Minibinder design review: a Vibrio vulnificus DHHA1 domain-containing protein

The target is a DHHA1 domain-containing protein from Vibrio vulnificus.

Target sequence: MEFCVFESVIAGYTVPTLNCNYMFASDAGNIMAEGVPFSATYQETGGYRKYSLRSVPNGGIDVSEIAAKFGGGGHKHAAGFKIALSELQWLDEPEGASYAL

Starting binder, the first baseline: QSSLSLKALIRILAKLAAKEIDDPDEEVPVEVVYVKRDKKNPSKPEPKEAEGYLKNGNLYFDGEEDEDFYALKLILLN

The predicted pose of the binder on its target:
Amino acid sequence: MEFCVFESVIAGYTVPTLNCNYMFASDAGNIMAEGVPFSATYQETGGYRKYSLRSVPNGGIDVSEIAAKFGGGGHKHAAGFKIALSELQWLDEPEGASYAL
Amino acid sequence: QSSLSLKALIRILAKLAAKEIDDPDEEVPVEVVYVKRDKKNPSKPEPKEAEGYLKNGNLYFDGEEDEDFYALKLILLN
């Protein structure tokens, strides 16, 4: 079992990000969302990077609005979107994404 | 641009890993890989490795303190 947390810039926010199996997305996302606008977990499968966003009621933002910017959606504190791996070079990826060992 | 502190990364990973440990009093050995901001080469960060353990929801490892970090990887060795 391994965990790698790094910074990502998503919709202009610098947020904690974890590459993990979707089974951990809710638990890890909620832990990481403490003290920040929102957190992101992702898994790459089926030719897509699938993001799960989480925010907390105290100080967190509406992540459904964030996910909607990328064609996704969900609830105020739990939302998701996906991006084809072929399209990732068009996103502003932070240097931290290359350190996910 | 903001960065995650080492203390924040340690807290996050210790909480995540603790959910996978049945006996919290057991020392669970880990490998820690972390990336600190290199002030000389900010576009080419260098990963560092250390050994450590988890006990009672705390991560103990032989790494640098008071550093600006933006990535930390924890590998459970049990």
């Amino acid at each position: 079992m391994e965990f790698c947390v790094f910074e990502s810039v998503i919709a202009g926010y610098t947020v904690p990000t974890l590459n993990c199996n979707y089974m951990f997305a809710s638990d890890a996302g909620n832990i990481m969302a403490e003290g920040v606008p929102f957190s992101a977990t992702y898994q790459e499968t089926g030719g897509y990077r699938k993001y799960s966003l989480r925010s907390v009621p105290n100080g967190g933002i509406d992540v459904s609005e964030i996910a909607a910017k990328f064609g996704g959606g969900g609830h105020k504190h739990a939302a998701g979107f996906k991006i084809a791996l072929s399209e990732l070079q068009w996103l502003d990826e932070p240097e931290g994404a290359s350190y996910a060992l | 641009q903001s960065s995650l502190s080492l203390k924040a990364l340690i807290r996050i990973l210790a909480k995540l890993a603790a959910k996978e440990i049945d006996d919290p009093d057991e020392e669970v050995p880990v490998e820690v890989v972390y990336v600190k901001r290199d002030k000389k080469n900010p576009s080419k960060p260098e990963p560092k490795e250390a050994e450590g353990y988890l006990k009672n929801g705390n991560l103990y490892f032989d790494g640098e303190e008071d550093e600006d970090f933006y990535a930390l990887k924890l590998i459970l060795l049990n």

All structures and binding outcomes here are computed predictions, not measurements.

1. L16R replaces a leucine in the binder's helix that touches target F3, A28 and I31. Carrying it, the binder is predicted to attach less firmly. No reliable bound arrangement emerges, probably because a charged arginine is costly to bury among nonpolar side chains. The baseline stays.

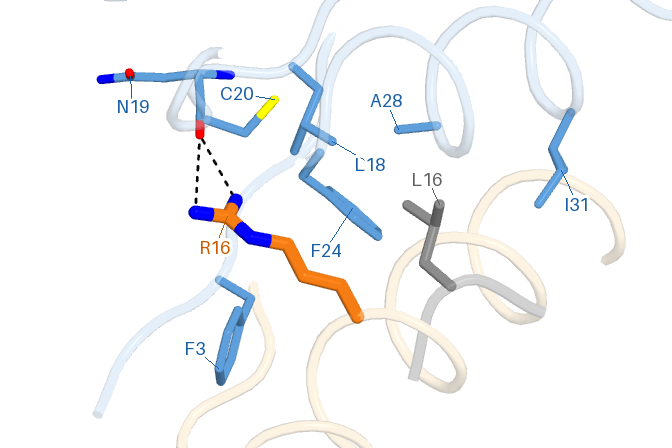
L16R near target F3, A28 and I31, with the old side chain gray, the new one orange and target residues blue. Only one of the repeated predictions is pictured each time, with dashes for its possible hydrogen bonds; the discussion ignores those that don't recur across predictions.

2. L4V+L13K+L76I changes binder leucines that contact target E7 and P16, F3 and V5, and M1, respectively. Should the binder carry these swaps, its predicted affinity falls, so they are dropped. The complex cannot be modelled with confidence. Lysine on a hydrophobic surface is the likeliest cause, though it is not tested alone.

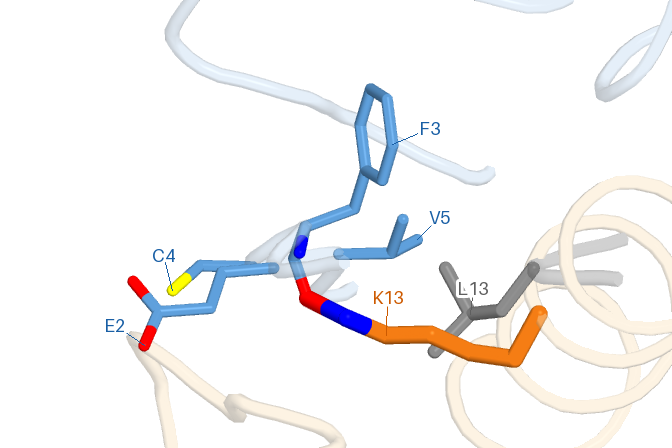
L13K beside target F3 and V5.

3. L9F+K19M+E20F alters the binder's helix, where L9 meets target V5, K19 meets target D27 and I31, and E20 meets target M1. With these swaps, the design is predicted to be a far stronger binder, and it becomes the baseline. F9 adds target E7, M19 keeps target I31, and F20 spans target M1, F3 and F24. Binder R11 gains a hydrogen bond to the target E34 backbone, while Y70 loses its backbone bond to target E7. Trading charges for nonpolar groups plausibly covers the hydrophobic patch better, but no single swap can be credited.

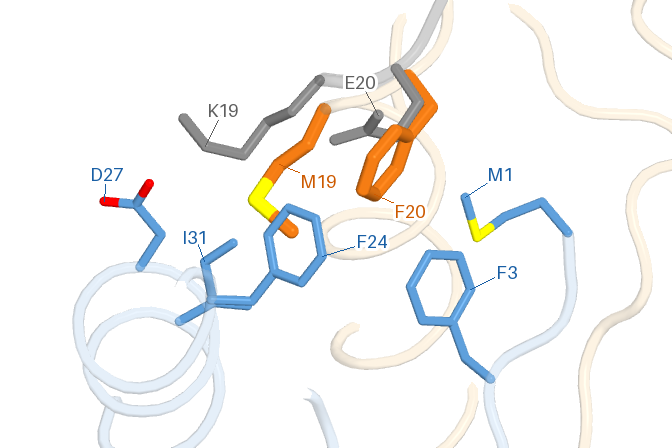
E20F and K19M with target M1, F3, F24, D27 and I31.

4. L16Q+R37Y+L72I replaces binder L16, on target F3, A28 and I31; loop residue R37, salt-bridged to target E7; and strand residue L72, which touches target C4 and pairs with the V5 backbone. The predicted verdict is strongly affinity-reducing, and the baseline stands. The binder docks differently, with Q16 hydrogen-bonded to the target N21 backbone, the salt bridge gone and I72 only grazing the target strand. Glutamine may favor a polar partner over the original patch.

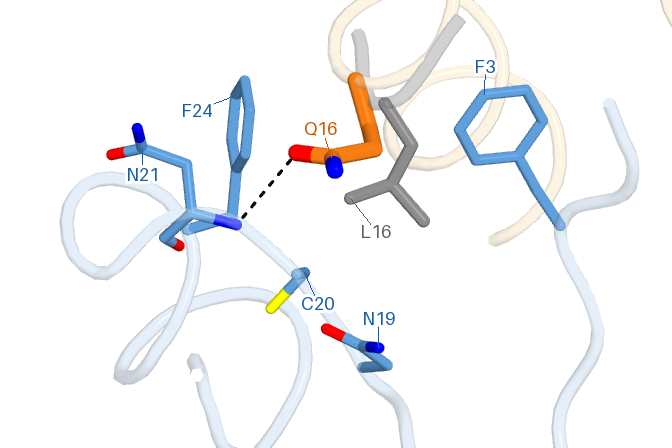
L16Q near target F3, C20, N21 and F24, with the old binder laid onto the new pose.

5. Q1N+L72P+K73R changes binder Q1, hydrogen-bonded to the target G12 backbone; L72, paired with target V5; and K73, salt-bridged to target E2 and E95. This variant merits a look because it severely impairs predicted binding, and it is set aside. The links to target G12, V5 and E95 disappear. Proline has no backbone NH to donate, so broken strand pairing is the leading suspect.

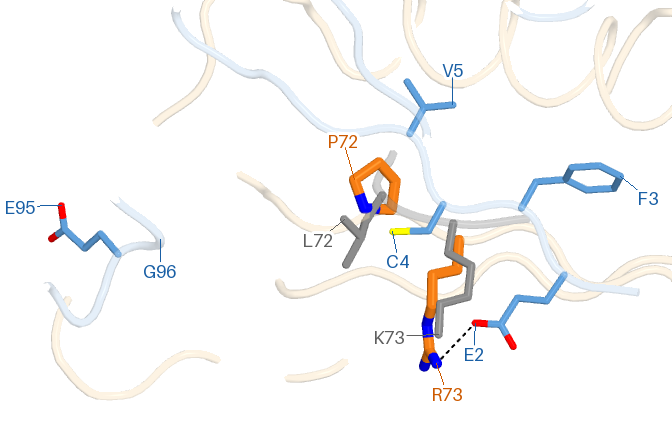
K73R and L72P beside target E2, C4, V5 and E95.

6. L4W+A17I+I75V replaces binder L4, against target E7 and P16; A17, against target F3; and I75, against target E2. For predicted binding, the combination is very harmful and is not kept. W4 retains its backbone bond but no longer rests against target E7, and binder I12 loses target P16. The larger side chains may crowd the interface, but these modest contact changes do not explain so large a drop.

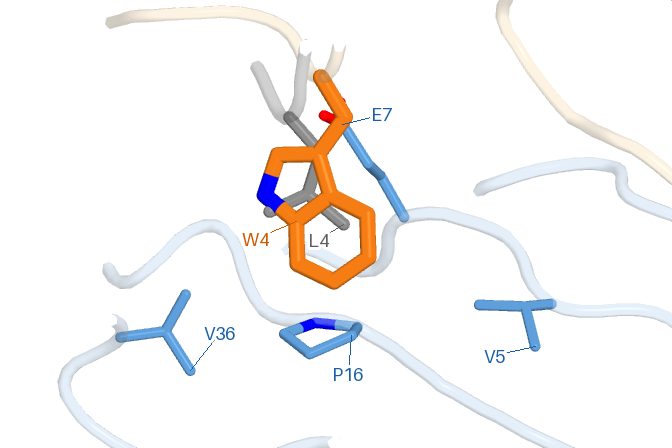
L4W among target V5, E7, P16 and V36.

7. Q1L+L16Y+L72V changes the binder residues that meet target G12, the F3/A28/I31 patch, and C4 and V5, respectively. Carrying them, the binder is expected to attach far less firmly, so the baseline holds. The binder shifts: Y16 sits by target C20 and F24 and bonds to the N21 backbone, while R11 loses target E34 and I12 loses target V5. Tyrosine may be too large for leucine's place.

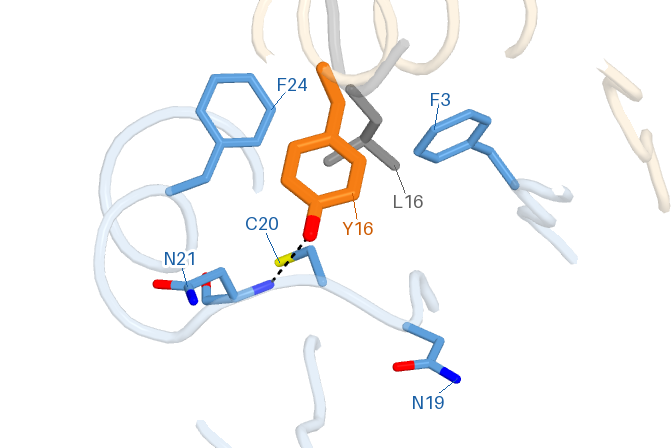
L16Y near target F3, C20, N21 and F24, with the old binder laid onto the new pose.

8. F9L+L16Y+K73R replaces binder F9, on target V5 and E7; L16, on target F3, A28 and I31; and K73, paired with target E2 and E95. Should the binder carry this set, its computed affinity falls sharply, and the set is dropped. Y16 again leaves target A28 and I31, and the same R11 and I12 contacts vanish. The repetition points toward the tyrosine, although L9 also loses target E7 and R73 loses target E95.

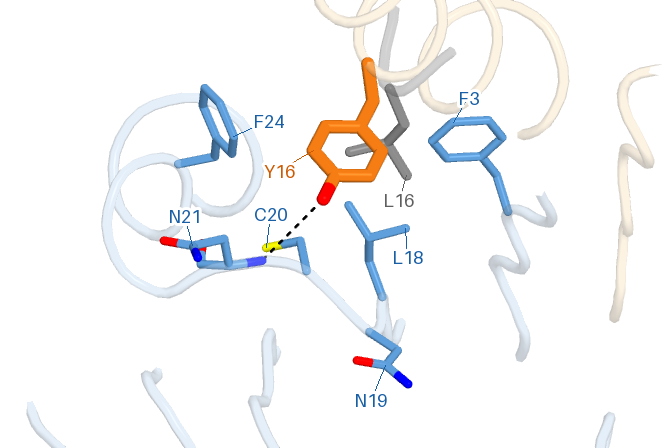
L16Y near target F3, L18, C20 and F24, with the old binder laid onto the new pose.

9. Q1Y+L13Y+R37Q changes binder Q1, bonded to target G12; L13, on target F3 and V5; and R37, paired with target E7. This variant is probably a weaker binder than the baseline, as modelled, and is not adopted. Y13 keeps its neighbors and adds a hydrogen bond to the target V5 backbone, but Y1 and Q37 find no lasting partners, and I12 loses target V5 and P16. The new bond apparently cannot repay those losses.

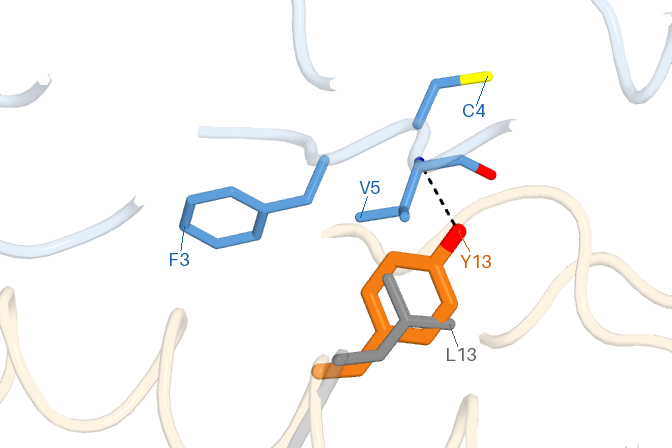
L13Y against target F3, C4 and V5.

10. I12T replaces a binder helix residue that lies against target V5, P16 and M32. The swap is predicted to be strongly affinity-reducing, so I12 stays. T12 still reaches target V5 and M32 but not P16; binder R11 also loses its hydrogen bond to target E34, and I75 loses target E2. As a lone swap, it suggests that this site needs isoleucine's nonpolar bulk.

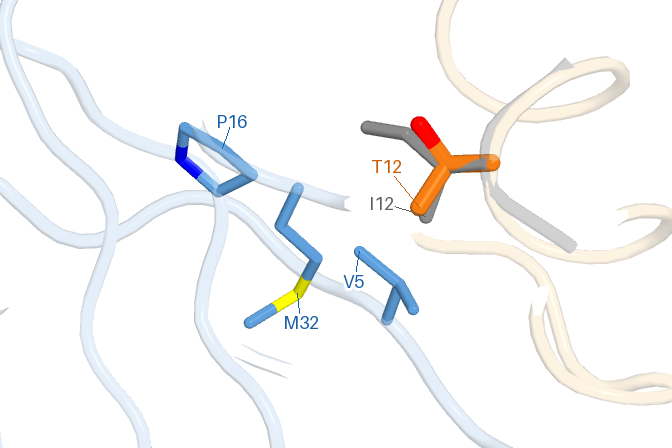
I12T with target V5, P16 and M32.

11. L4Y+F9W+L16I changes binder L4, on target E7 and P16; F9, on target V5 and E7; and L16, on target F3, A28 and I31. The set is worth noting because it impairs modelled binding, leaving the baseline in place. The binder moves, with Y4 reaching target V36 and M32, W9 adding target F6, and I16 exchanging target A28 for L18 and M32. Binder I12 loses target V5 and P16. Shape seems to matter as well as hydrophobicity.

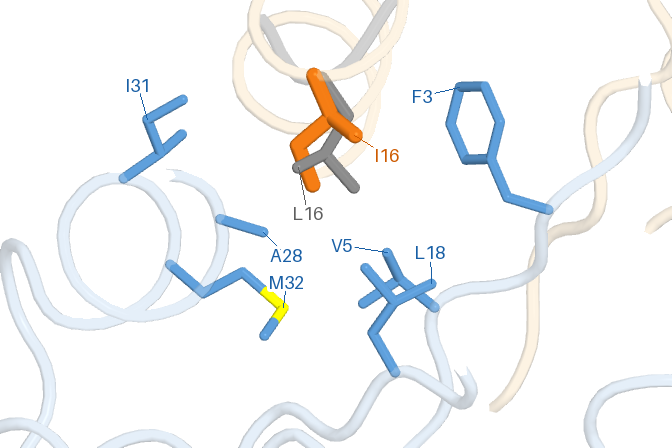
L16I among target F3, L18, A28, I31 and M32.

12. Q1N+F9M+Y70T replaces binder Q1, bonded to target G12; F9, on target V5 and E7; and strand residue Y70, which only brushes target G96. For predicted binding, these swaps are harmful and are discarded. T70 makes a backbone bond to target E7, but N1 loses the bond to target G12, and M9 touches only target V5. Either loss could contribute.

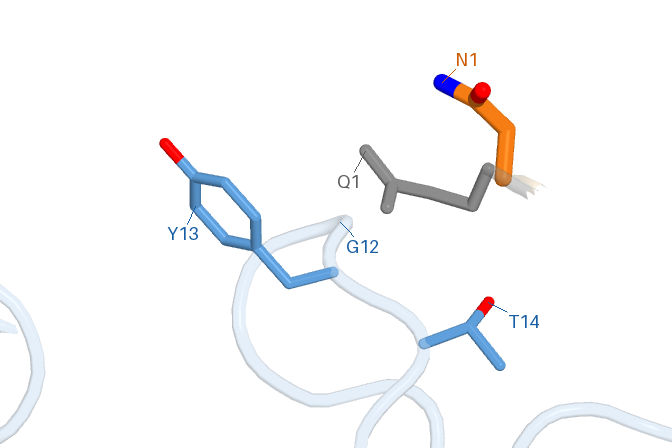
Q1N near target G12, Y13 and T14.

13. F9L+L72M+K73R changes binder F9, on target V5 and E7; L72, on target C4 and V5; and K73, paired with target E2 and E95. Carrying these, the binder is predicted to hold less firmly, and the baseline remains. M72 keeps the backbone pairing, R73 keeps the salt bridges, and Y70 regains its bond to target E7. L9 no longer reaches target E7, a possible cause that this variant cannot isolate.

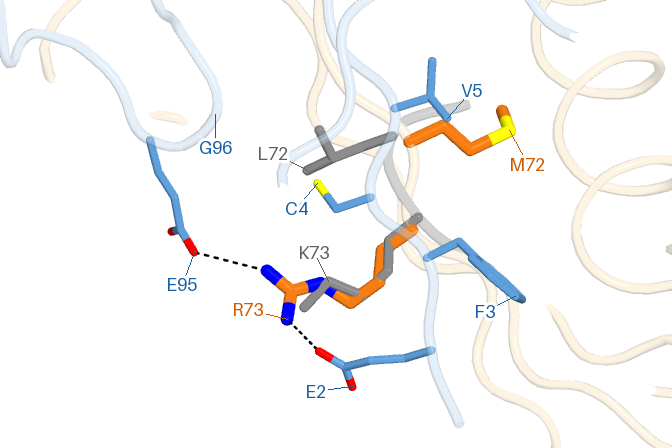
K73R and L72M beside target E2, C4, V5 and E95.

14. L16P replaces the binder leucine seated on target F3, A28 and I31. Should the binder carry it, expected affinity falls steeply, so L16 is retained. No dependable docking is found. Proline probably disrupts the helix while also removing the side chain's reach.

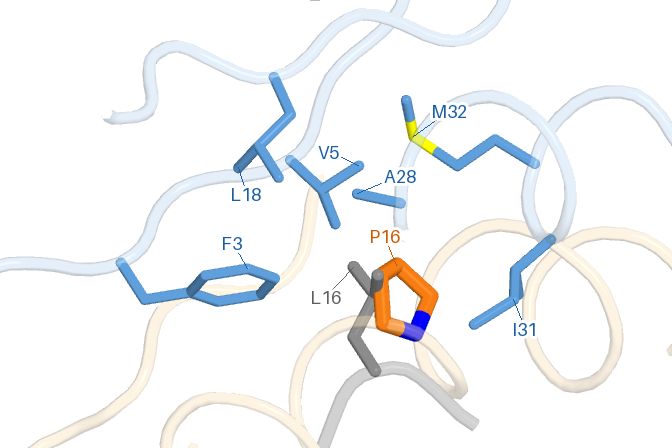
L16P near target F3, A28 and I31.

15. L76W changes a binder strand residue that touches target M1 and pairs with its backbone. With it, the design is predicted to be a weaker binder than the baseline, which stands. W76 keeps those contacts and adds target F3, but binder A17 loses target F3 and I75 loses target E2. The large ring may gain its contact at its neighbors' expense.

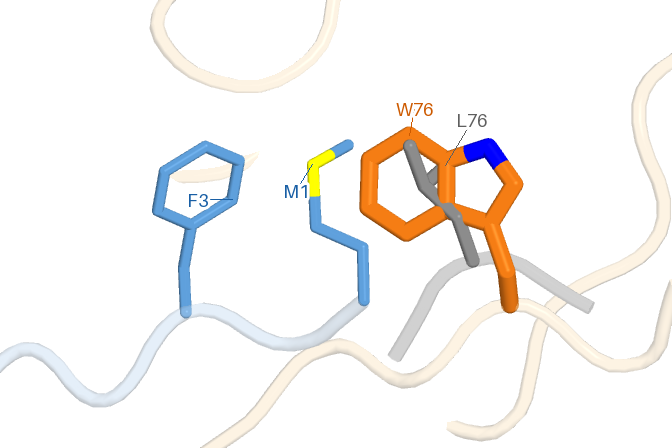
L76W with target M1 and F3.

16. L16N again replaces the binder's contact with target F3, A28 and I31. Its computed effect is strongly affinity-reducing, and it is dropped. The binder has no trustworthy placement. Asparagine is close to leucine in size, so its polarity is a likely problem, along with its weaker preference for helices.

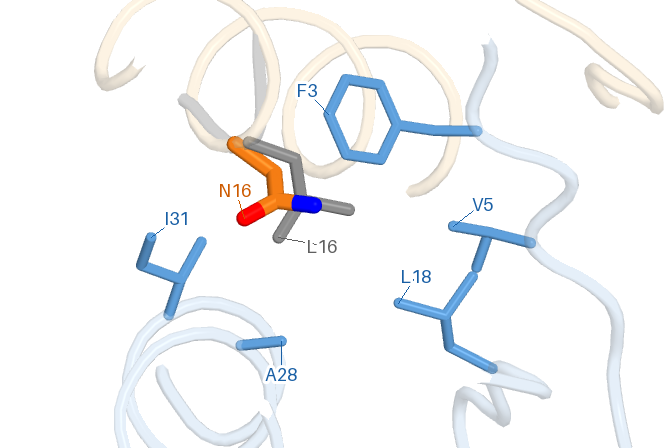
L16N near target F3, A28 and I31, with the variant laid onto the earlier design's pose.

17. F9L+I12E+L74R changes binder F9, on target V5 and E7; I12, on target V5, P16 and M32; and L74, backbone-paired with target F3. This set deserves attention because it greatly impairs predicted binding, and it goes no further. No convincing complex forms in the model. A buried charge at position 12 would fit the I12T result, though the other swaps may contribute.

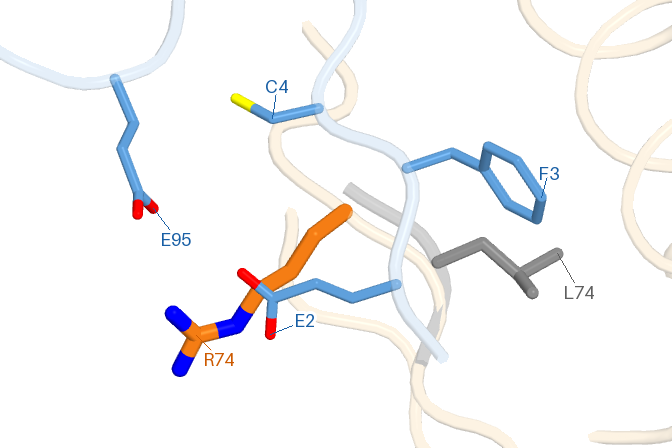
L74R near target E2, F3, C4 and E95, with the variant laid onto the earlier design's pose.

18. M19L+P45Y+K73R replaces binder M19, on target I31; P45, a loop residue with no consistent target partner; and K73, paired with target E2 and E95. For modelled binding, the combination is harmful, so the baseline holds. L19 keeps target I31 and Y45 reaches target Y99, but R73 loses target E95. That bridge survives in variant 13, which also falls behind, so its loss is at most a partial explanation.

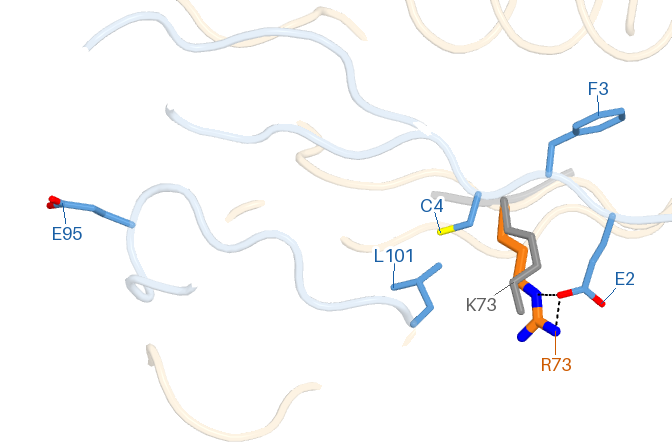
K73R near target E2, C4 and E95.

19. L72M replaces the binder strand residue that touches target C4 and pairs with the V5 backbone. Carrying it, the binder is predicted to attach more firmly, and this becomes the baseline. M72 keeps the pairing but not the target C4 contact, Y70 regains its backbone bond to target E7, and A17 loses target F3. Flexible, unbranched methionine may let the strand settle, but the regained bond also appears in losing variants, so the contacts do not fully explain the gain. The drop in variant 13 now points toward F9L or K73R.

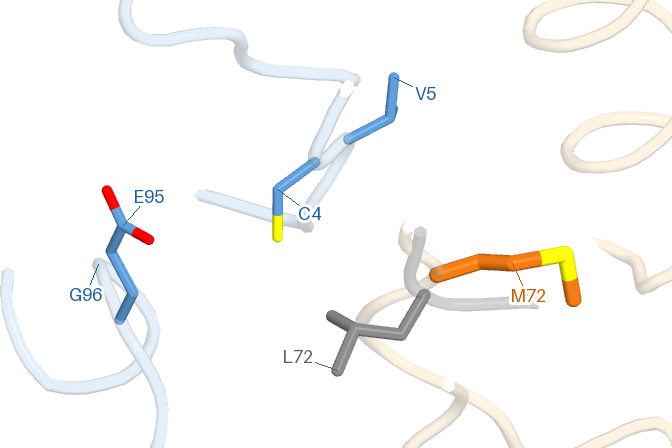
L72M near target C4, V5, E95 and G96.

The best design carries L9F+K19M+E20F+L72M. It is predicted to bind far better than the starting binder, with moderate confidence in the modelled interface.

Final binder: QSSLSLKAFIRILAKLAAMFIDDPDEEVPVEVVYVKRDKKNPSKPEPKEAEGYLKNGNLYFDGEEDEDFYAMKLILLN

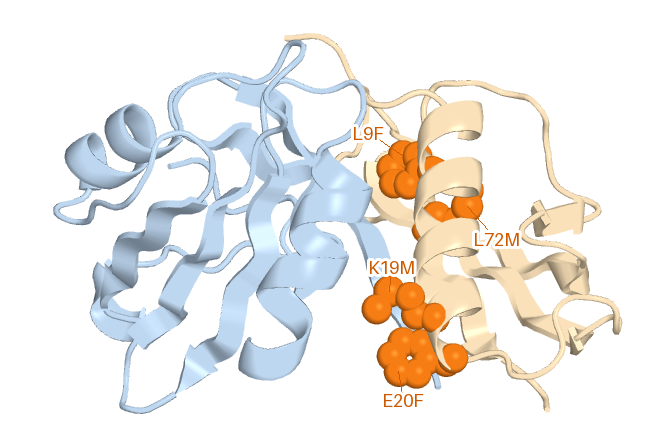
The final complex, with the target pale blue, the binder pale orange and side chains that differ from the start as orange spheres.

The predictions favor a nonpolar helix face over target F3, V5, F24, A28, I31 and M32. Binder L16 and I12 have the clearest support, since lone swaps at either position lower predicted binding. Leucine suits position 13, while F9, M19 and F20 are favored as a group. At the edge, binder R11 and K15 engage target E34, and L4 and R37 engage target E7.

They also favor a binder strand whose backbone at positions 70, 72, 74 and 76 pairs with target E7, V5, F3 and M1. Methionine is preferred at 72. Lysine is the safer choice at 73, although arginine is only tried alongside other swaps.

The predictions argue against charged or polar side chains at binder positions 12 and 16, proline in the helix or paired strand, and tryptophan at 76. Less directly, they disfavor large aromatics at 4 and 16 and beta-branched residues at 72. An added contact appears to be worth little when it unseats those already in place.